# Ranking substitutions in a minibinder against a terminase small subunit

The target is the terminase small subunit from Rhodobacterales.

Target sequence: MRKPVYSRIYANAPDGDARASMADSEWKALIEDVDGRGQLTEQRKRIIDRLVRERVEYEFLYPTVAEQGAIKEGPNGGDVFNFHWSALQKIKDQITKLEEQLKIPVERAAPAGAPKPAQTKADKFLERLGPH

Starting binder sequence: MSEEERERRKEELFELGKRYFHRQLRMILEEGDFEDAGEFMYEMYDFVKDFIERYAADLDDEAFDERLLNYVLDEAAEAWIKWRKEQEAKASS

Predicted starting complex, target first:
């Protein structure tokens, strides 16, 4: 797999030149890192492309979401849910998943914490399904 | 598991998730000391992820996960907006 032509992929996107420039830089850095660890394969190149695109989208979506927040003013002047906020959360999760697939060593990935109960909040929540 | 059984299980889990979410929503709003909408909405996002991971992971169905997540986030946002308006009305009286 060759490096995707990011300038063509982002040609019609908002900030397309900046997105493509970032994508080229991210691809080069990730290829160098994974190859330097002796782990570069064709499958991992596809994962790298996915990660590059997710990182670019995160970078360009984040300022808007940070400014507007999870609740924003709608077209009719009332408050409404900001769907870009949920998209940003999904992108963050996908980035984490792809970084784990590439075995990128980050300390944040190591502290899964020691959640005190083996059970989650949802588990406790479900156990309290209405006594009656 | 047949495809028909799988679809029935997804509907049962979706209704279960809705019921559990609505039971917790009011308690979380009233007892939570959230600084802003983002903190509250992240808690609701995390709740749905935990529910899916615990009870729906074996379905391995992104459409189901997205459907439940979208439902809960929409309901949570509406509840937050309503709750904040009520709190503002109390403070301005």
């Amino acid at each position: 797999m060759r490096k995707p032509v990011y300038s063509r992929i982002y040609a019609n996107a908002p900030d397309g030149d900046a997105r493509a420039s970032m994508a080229d830089s991210e691809w080069k850095a990730l290829i160098e890192d994974v190859d330097g660890r002796g782990q570069l394969t064709e499958q991992r190149k596809r994962i790298i492309d996915r990660l590059v695109r997710e990182r670019v989208e995160y970078e360009f979506l984040y300022p808007t979401v940070a400014e507007q927040g999870a609740i924003k003013e709608g077209p009719n002047g009332g408050d409404v849910f900001n769907f870009h906020w949920s998209a940003l959360q999904k992108i963050k999760d996908q980035i984490t998943k792809l970084e784990e697939q590439l075995k990128i060593p980050v300390e944040r990935a190591a502290p899964a914490g020691a959640p005190k109960p083996a059970q989650t909040k949802a588990d406790k929540f479900l156990e309290r399904l209405g006594p009656h | 598991m047949s495809e028909e059984e799988r679809e029935r299980r997804k509907e049962e889990l979706f209704e279960l998730g809705k019921r559990y979410f609505h039971r917790q929503l009011r308690m979380i709003l009233e007892e939570g000391d959230f600084e802003d909408a983002g903190e509250f909405m992240y808690e609701m996002y995390d709740f749905v992820k935990d529910f899916i991971e615990r009870y729906a992971a074996d379905l391995d169905d992104e459409a189901f996960d997205e459907r439940l997540l979208n439902y809960v986030l929409d309901e949570a946002a509406e509840a937050w907006i309503k709750w904040r308006k009520e709190q503002e009305a109390k403070a301005s009286s």

All structures and binding outcomes here are computed predictions, with no measurements behind them.

## Gly38Trp + Leu73Ser

In the binder, Gly38 on helix 2 grazes target Ala70 and Trp85, and Leu73 on helix 3 rests against target Phe81. What happens when they become tryptophan and serine?

Predicted affinity decreases, and the starting design remains the incumbent, the best so far. The candidate has no reliable bound position. Tryptophan may crowd the interface, or serine may leave target Phe81 short of a hydrophobic partner.

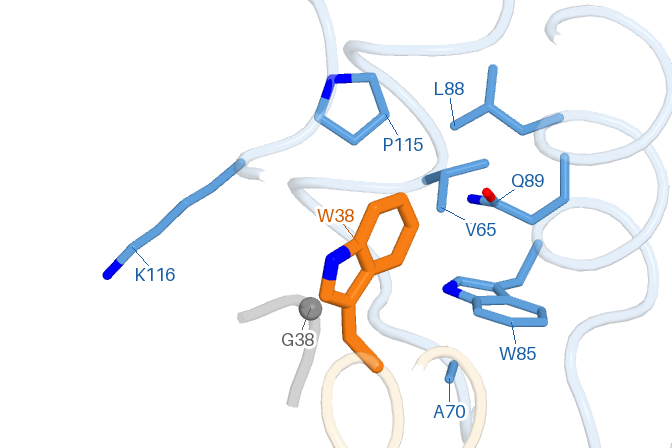
Gly38Trp, with the old side chain in gray, the new one in orange, and target residues including Ala70 and Trp85 in blue. These views use one predicted model apiece and draw its polar contacts as dashes; a bond that most other predictions lack is treated as absent in the text.

## Gln24Phe + Gly38Asn

Binder Gln24, on helix 1, lies against target Phe125, while binder Gly38 skims target Ala70 and Trp85. How do phenylalanine and asparagine fare in their places?

The candidate is predicted to bind far more tightly and becomes the incumbent. Phe24 contacts target Lys121, Ala122 and Phe125, and Asn38 hydrogen-bonds to the backbone of target Ala70. Binder Ile28 and Glu43 also reach target Lys121, and binder Asp46 meets target Thr120. Broader nonpolar packing and the hydrogen bond could both contribute.

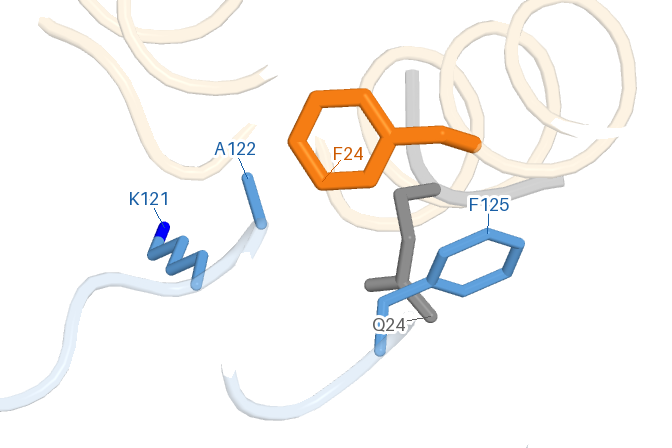
Gln24Phe beside target Lys121, Ala122 and Phe125.

## Leu16Gly + Phe47Leu

Binder Leu16, on helix 1, touches target His132, and binder Phe47, on helix 2, sits against target Ala122, Phe125 and Leu126. What follows from shrinking them to glycine and leucine?

The modelled interaction gets much weaker, and both are dropped. Gly16 has no lasting target contact, and Leu47 keeps target Ala122 and Leu126 but loses Phe125. Binder Tyr20, Arg23 and Phe24 also lose packing, despite some gains elsewhere. Glycine may destabilize helix 1, and leucine may fill its space less well than a ring.

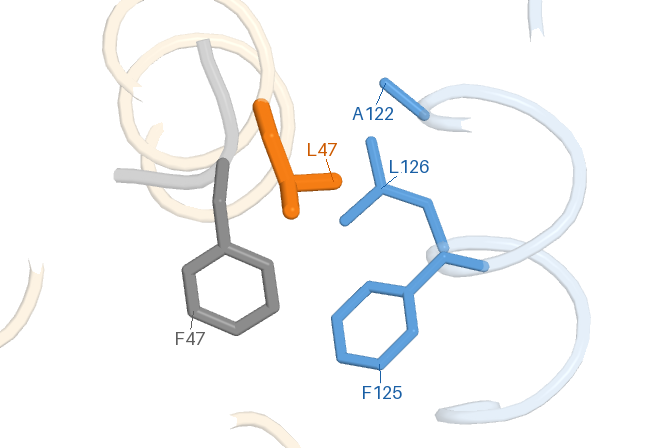
Phe47Leu with target Ala122, Phe125 and Leu126.

## Asp50Ser

Binder Asp50, on helix 2, contacts target Ala122 and Asp123 and hydrogen-bonds to target Thr120 and the Asp123 backbone. This puts two negative charges close together. What does an uncharged serine do here?

Predicted affinity is about the same, so the incumbent stays. Ser50 touches target Ala122 and hydrogen-bonds to Asp123, but the Thr120 bond goes, as does one from binder Tyr55 to the backbone of target Gly130. Relief from repulsion may offset these losses.

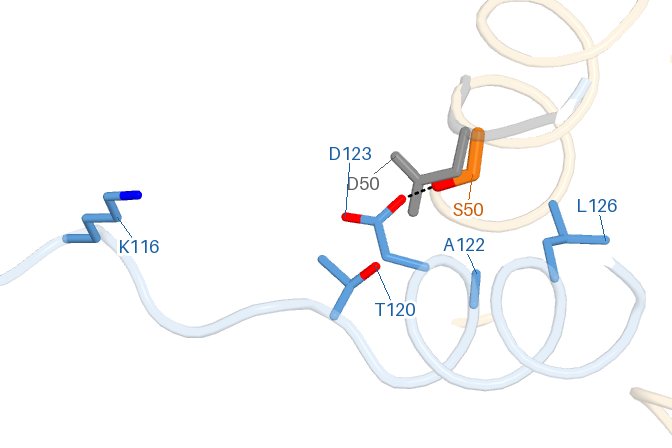
Asp50Ser near target Thr120, Ala122 and Asp123.

## Met27Glu + Glu43Leu

Binder Met27, on helix 1, leans on target Phe125, and binder Glu43, on helix 2, on target Lys121. Does it matter if the first becomes acidic and the second nonpolar?

The candidate scores about level with the incumbent and is not kept. Glu27 retains target Phe125 and adds a salt bridge to target Arg128. Leu43 still touches target Lys121, though binder Ile28 no longer does. An exposed salt bridge may bring little, or the substitutions may cancel.

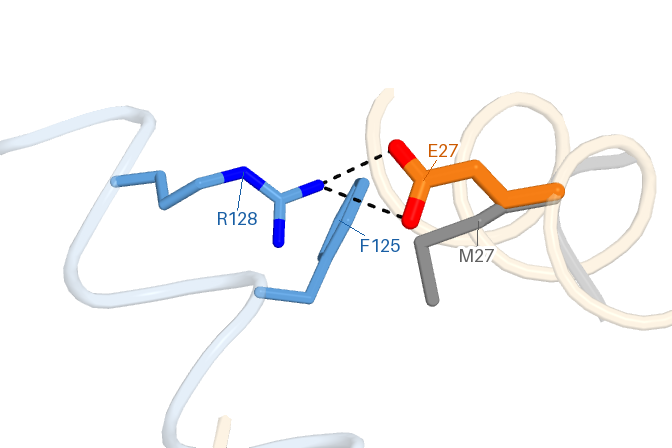
Met27Glu alongside target Phe125 and Arg128.

## Tyr45Arg

Binder Tyr45, on helix 2, both contacts and hydrogen-bonds to target Gln89 and Asp93, using the backbone of Gln89. How does arginine compare beside this acidic residue?

It is predicted to bind more weakly, so tyrosine stays. Arg45 still engages target Gln89 but loses Asp93 and comes near the positive target Lys92. Binder Lys49 loses its salt bridge to target Asp93, and binder Leu69 parts from target Lys90. Repulsion and the disturbed neighbours probably account for the decline.

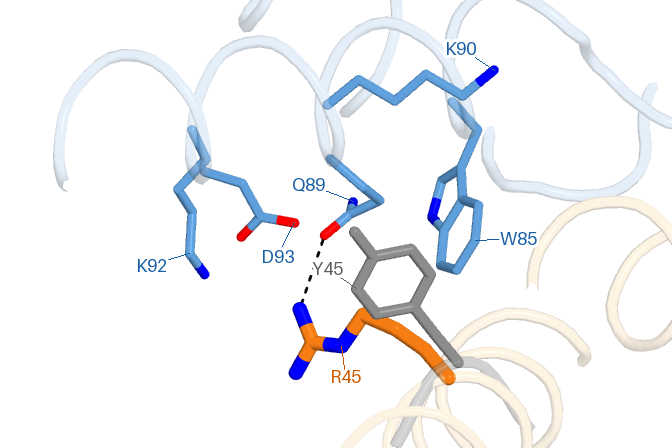
Tyr45Arg among target Gln89, Lys90, Lys92 and Asp93.

## Phe24Arg

What if arginine replaces binder Phe24, whose ring on helix 1 meets target Lys121, Ala122 and Phe125?

The candidate scores below the incumbent and is set aside. Arg24 keeps target Lys121 and Phe125 but loses Ala122. Binder Ile28 and Asp33 give up packing and a backbone hydrogen bond, respectively, with target Lys121, and binder Phe47 separates from target Phe125. This single substitution suggests that a nonpolar ring supports the patch better than a flexible, charged chain.

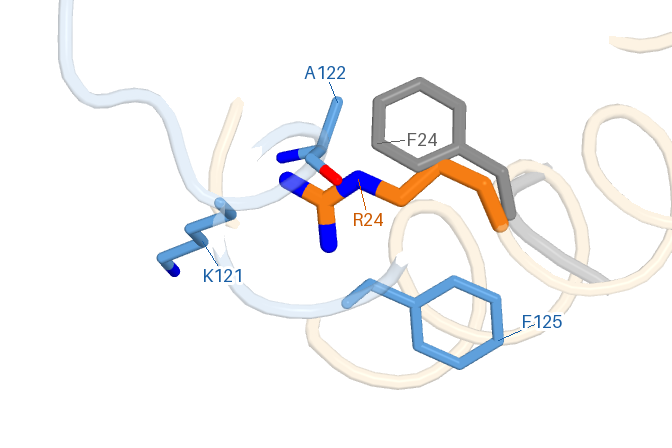
Phe24Arg facing target Lys121, Ala122 and Phe125.

## Glu39Asp

Binder Glu39, on helix 2, has no persistent contact with the target. Does shortening it to aspartate register?

Predicted affinity is essentially unchanged, and glutamate is retained. Asp39 finds no steady partner either, so keeping the same charge here probably leaves the interface undisturbed.

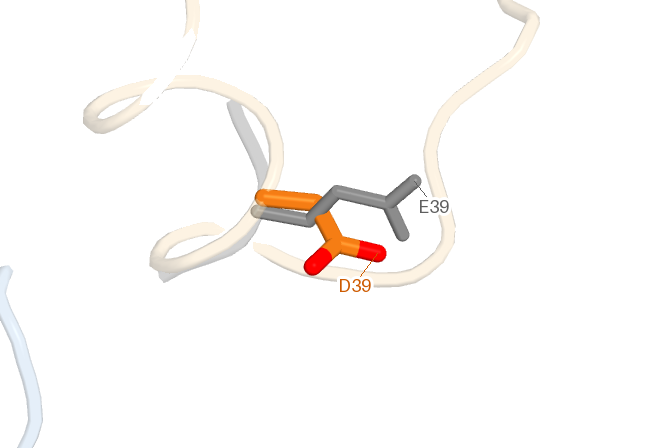
Glu39Asp, with no target residue near enough to be drawn.

## Phe47Tyr

Binder Phe47 lies against target Ala122, Phe125 and Leu126. What comes of adding a hydroxyl to this helix 2 ring?

The modelled interaction is about as strong as before, and phenylalanine stays. Tyr47 touches target Ala122 and Leu126 but not Phe125, just as Leu47 does. Losing that contact is therefore unlikely to explain, by itself, the large decline with Leu16Gly + Phe47Leu.

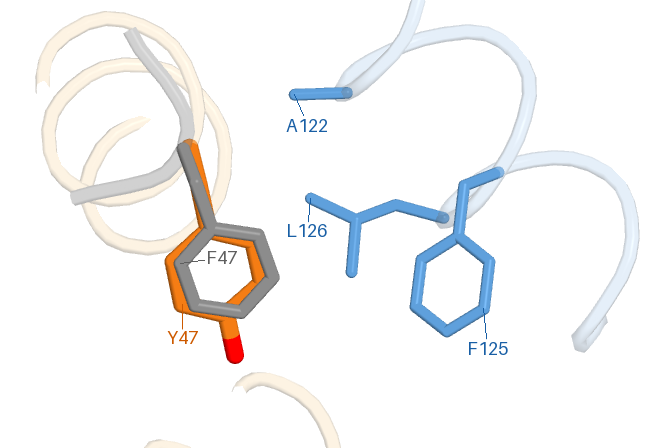
Phe47Tyr next to target Ala122, Phe125 and Leu126.

## Arg23Met + Asp74Asn

Binder Arg23, on helix 1, rests on target Phe125, and binder Asp74, on helix 3, just brushes target Phe81. What is the effect of removing both charges?

Predicted affinity holds roughly steady, and neither substitution is adopted. Met23 keeps the contact with target Phe125, while Asn74 only grazes target Phe81 and Phe83. Neither charge appears important next to these aromatic residues.

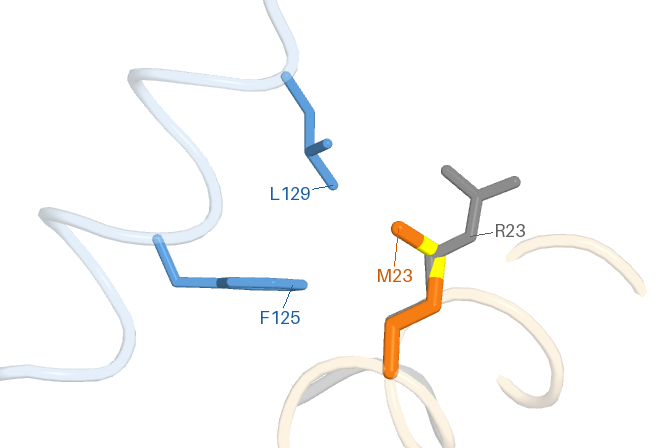
Arg23Met with target Phe125 and Leu129.

## Asn38Met + Tyr42Phe

On helix 2, binder Asn38 hydrogen-bonds to the backbone of target Ala70, and binder Tyr42 contacts target Trp85 and Gln89. How does the design respond to nonpolar side chains at both?

Predicted affinity decreases sharply, and the incumbent stands. The candidate cannot be placed on the target with confidence, so contacts offer no explanation. Methionine cannot reproduce asparagine's side-chain hydrogen bond, and the similarly uncertain Trp38 complex hints that position 38 tolerates bulk poorly. Both candidates carry a second substitution, however, which may be responsible.

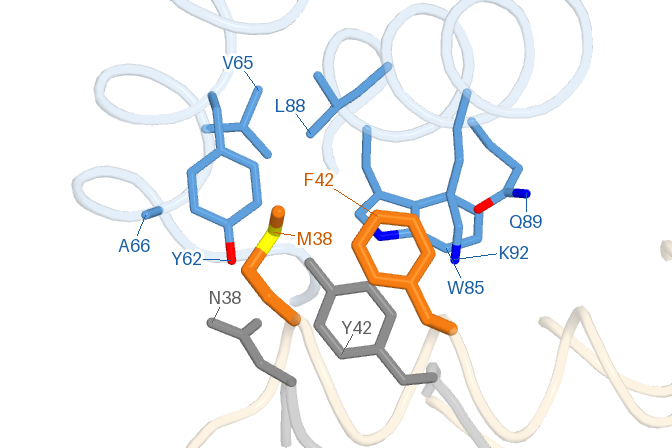
Asn38Met + Tyr42Phe amid target residues including Val65, Trp85, Leu88 and Gln89.

## Arg23Met

Binder Arg23 touches target Phe125 from helix 1. What does methionine do there without an accompanying substitution?

The candidate is predicted to bind about as tightly as the incumbent, which is retained. Met23 also lies against target Phe125, suggesting that the contact needs only the nonpolar stretch that both side chains offer.

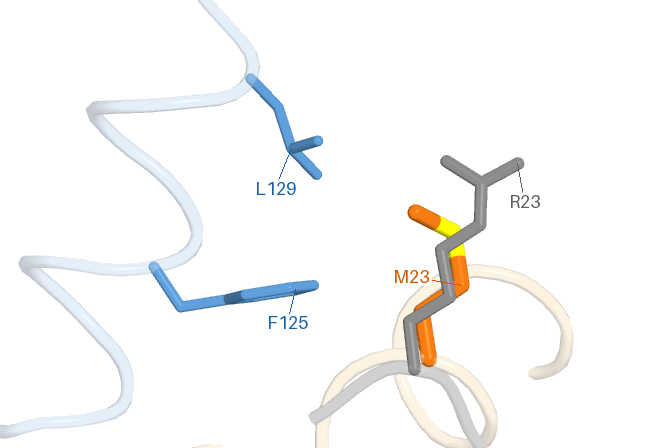
Arg23Met beside target Phe125 and Leu129.

## Asp74Gln + Trp80Tyr

On helix 3, binder Asp74 makes glancing contact with target Phe81, as binder Trp80 does with target Ile71. Where do glutamine and tyrosine leave the design?

Predicted affinity increases, and this candidate becomes the incumbent. Gln74 has no steady target partner, while Tyr80 settles against target Ile71. The smaller ring may fit more comfortably, and glutamine generally suits a helix better than aspartate. Neither is tested alone, so the gain belongs to the pair.

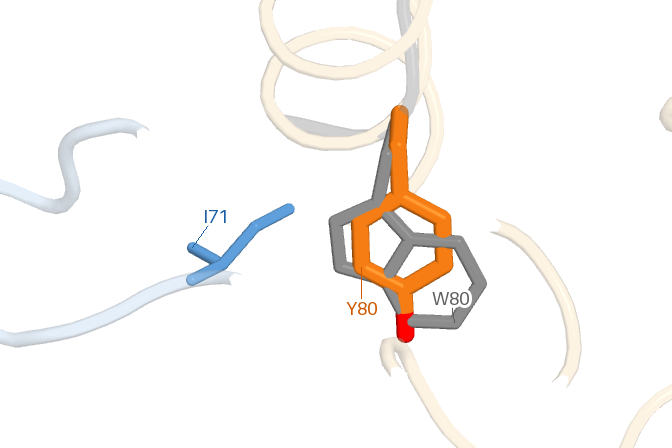
Trp80Tyr next to target Ile71.

## Lys49Leu + Phe51Met

On helix 2, binder Lys49 forms a salt bridge with target Asp93, and binder Phe51 presses against target Leu126. How do leucine and methionine serve in their places?

The modelled interaction gets weaker, and the pair is discarded. Leu49 scarcely reaches target Asp93. Met51 retains target Leu126, but binder Tyr20 loses it, and binder Arg54 loses target Glu127. The missing salt bridge is a plausible cause, though looser packing may share the blame.

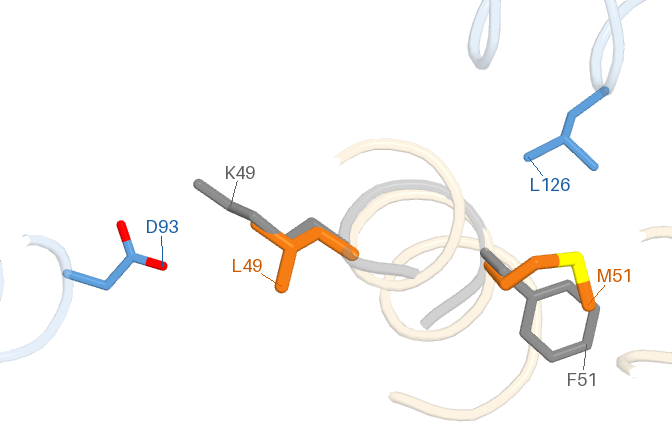
Lys49Leu + Phe51Met with target Asp93 and Leu126.

## Asp33Asn + Arg54Lys

Asp33, in a binder loop, holds target Lys121 through a salt bridge and a backbone hydrogen bond. Binder Arg54, on helix 2, pairs with target Asp123 and touches target Leu126 and Glu127. What do asparagine and lysine change?

The candidate scores about even with the incumbent and is not carried forward. Asn33 keeps the backbone bond and Lys54 keeps target Leu126, but both salt bridges disappear. Binder Tyr55 gains target His132, while binder Tyr20 loses target Leu126. These bridges seem dispensable, or their loss is compensated.

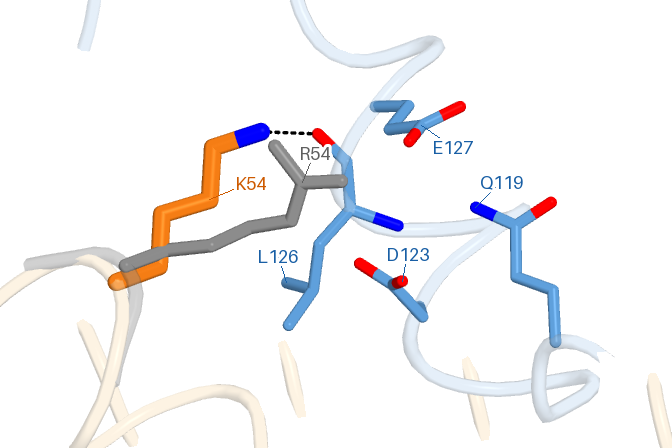
Arg54Lys near target Asp123, Leu126 and Glu127.

## Tyr20Leu

Binder Tyr20, on helix 1, spans target Leu126 and Leu129. What happens when its ring gives way to leucine?

Predicted affinity barely moves, and tyrosine stays. Leu20 touches only target Leu129, and binder Phe51 also loses target Leu126. A smaller nonpolar side chain appears sufficient, although the contacts do not show why the lost packing costs so little.

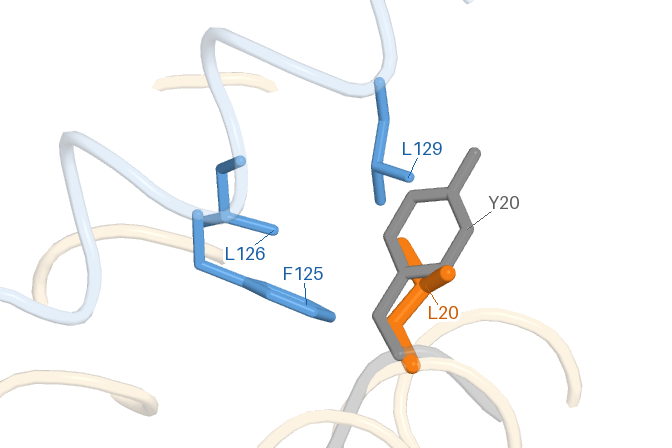
Tyr20Leu alongside target Phe125, Leu126 and Leu129.

## Arg23Met + Asn70Asp

Binder Arg23 sits against target Phe125, and binder Asn70, on helix 3, only just reaches target Lys90. What results from methionine at the first and a negative charge at the second?

The modelled interaction stays much the same, and so the incumbent remains. Met23 keeps target Phe125, and Asp70 forms a salt bridge with target Lys90. Binder Glu62 pairs with target Lys97, and binder Tyr55 and Leu73 meet target His132 and Trp85, respectively. The added contacts bring no clear benefit, perhaps because pairing surface charges means displacing their water.

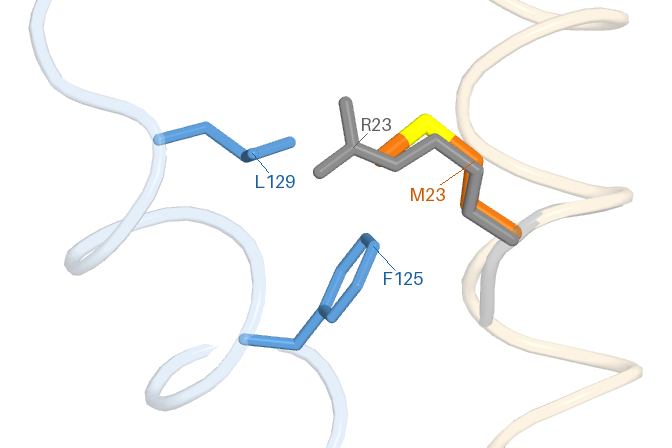
Arg23Met shown with target Phe125 and Leu129.

## Met41Tyr + Asp50Met

On helix 2, binder Met41 nestles among target Ala70, Phe81 and Trp85. Binder Asp50 touches target Ala122 and hydrogen-bonds to target Thr120 and the backbone of the like-charged Asp123. How do the larger tyrosine and methionine fare?

The candidate scores far below the incumbent and is dropped. Tyr41 keeps methionine's partners and adds target Ile71, while Met50 touches target Ala122 and Asp123 without hydrogen bonds. Despite gains nearby, binder Ile81 loses target Ile71 and Val80, and binder Tyr42 loses target Gln89. The rigid ring may displace its neighbours, or methionine may suit a polar site poorly.

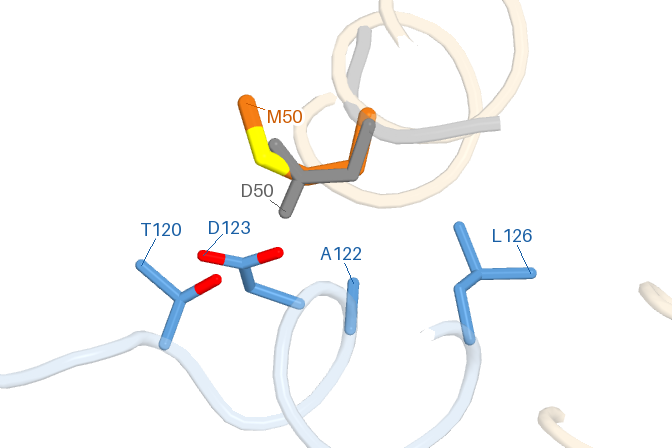
Asp50Met among target Thr120, Ala122, Asp123 and Leu126.

## Asp50Arg

Binder Asp50 hydrogen-bonds to target Thr120 and the Asp123 backbone, with its charge close to that of target Asp123. What does reversing the charge with arginine do?

The candidate is predicted to bind more tightly and becomes the incumbent. Arg50 lies against target Ala122 and Asp123 and forms a salt bridge with the latter. Binder Asp46 now hydrogen-bonds to target Thr120, binder Arg54 bonds to the target Asp123 backbone, and binder Tyr45 reaches target Trp85, though some packing is lost elsewhere. Since serine makes little difference here, the benefit probably comes from adding attraction as well as removing repulsion.

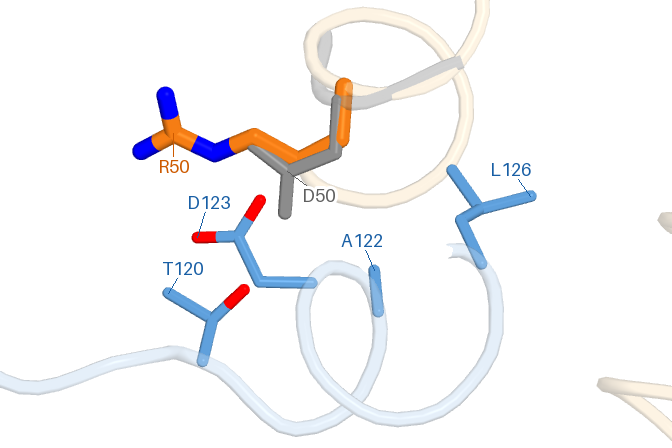
Asp50Arg with target Thr120, Ala122, Asp123 and Leu126.

## Gln24Phe + Gly38Asn + Asp50Arg + Asp74Gln + Trp80Tyr

The best design of the series carries these substitutions and is predicted to bind far more tightly than the start.

Final binder sequence: MSEEERERRKEELFELGKRYFHRFLRMILEEGDFEDANEFMYEMYDFVKRFIERYAADLDDEAFDERLLNYVLQEAAEAYIKWRKEQEAKASS

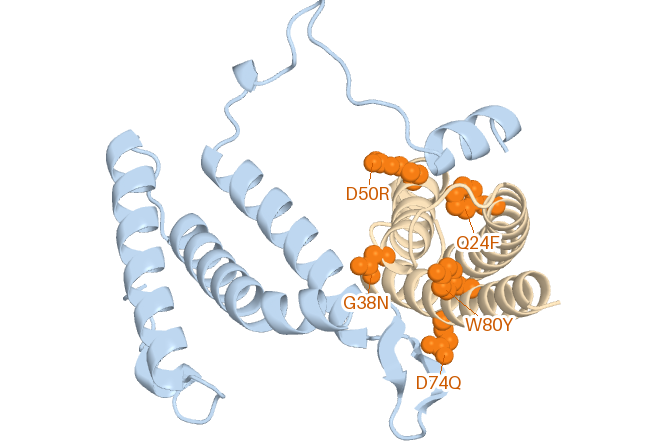
The whole final complex, with the target in pale blue, the binder in pale orange and the side chains that differ from the start as orange spheres.

## What this target wants from a binder

Around target Lys121, Ala122, Phe125 and Leu126, the predictions favor nonpolar packing, with phenylalanine at binder position 24 and phenylalanine or tyrosine at 47. Binder positions 20 and 23 are more forgiving, accepting leucine and methionine. Beside target Asp123, they favor arginine at binder position 50 over aspartate or serine.

Around target Ala70, Ile71, Phe81 and Trp85, the favored design uses the nonpolar binder residues Ala37, Met41, Leu73, Ala77 and Ile81, along with Tyr42 and a compact hydrogen-bonding Asn38. Binder Gln74 and Tyr80 are favored as a pair, although neither is a steady contact in the final model. At target Gln89 and Asp93, the predictions favor binder Tyr45 for hydrogen bonding and, less certainly, binder Lys49 for its salt bridge.

The predictions argue most directly against arginine at binder positions 24 and 45. Paired substitutions also suggest avoiding extra bulk at 38 and 41 and keeping the leucines at 16 and 73. Additional salt bridges to target Arg128 or Lys90 bring no clear increase in predicted affinity in the candidates that form them.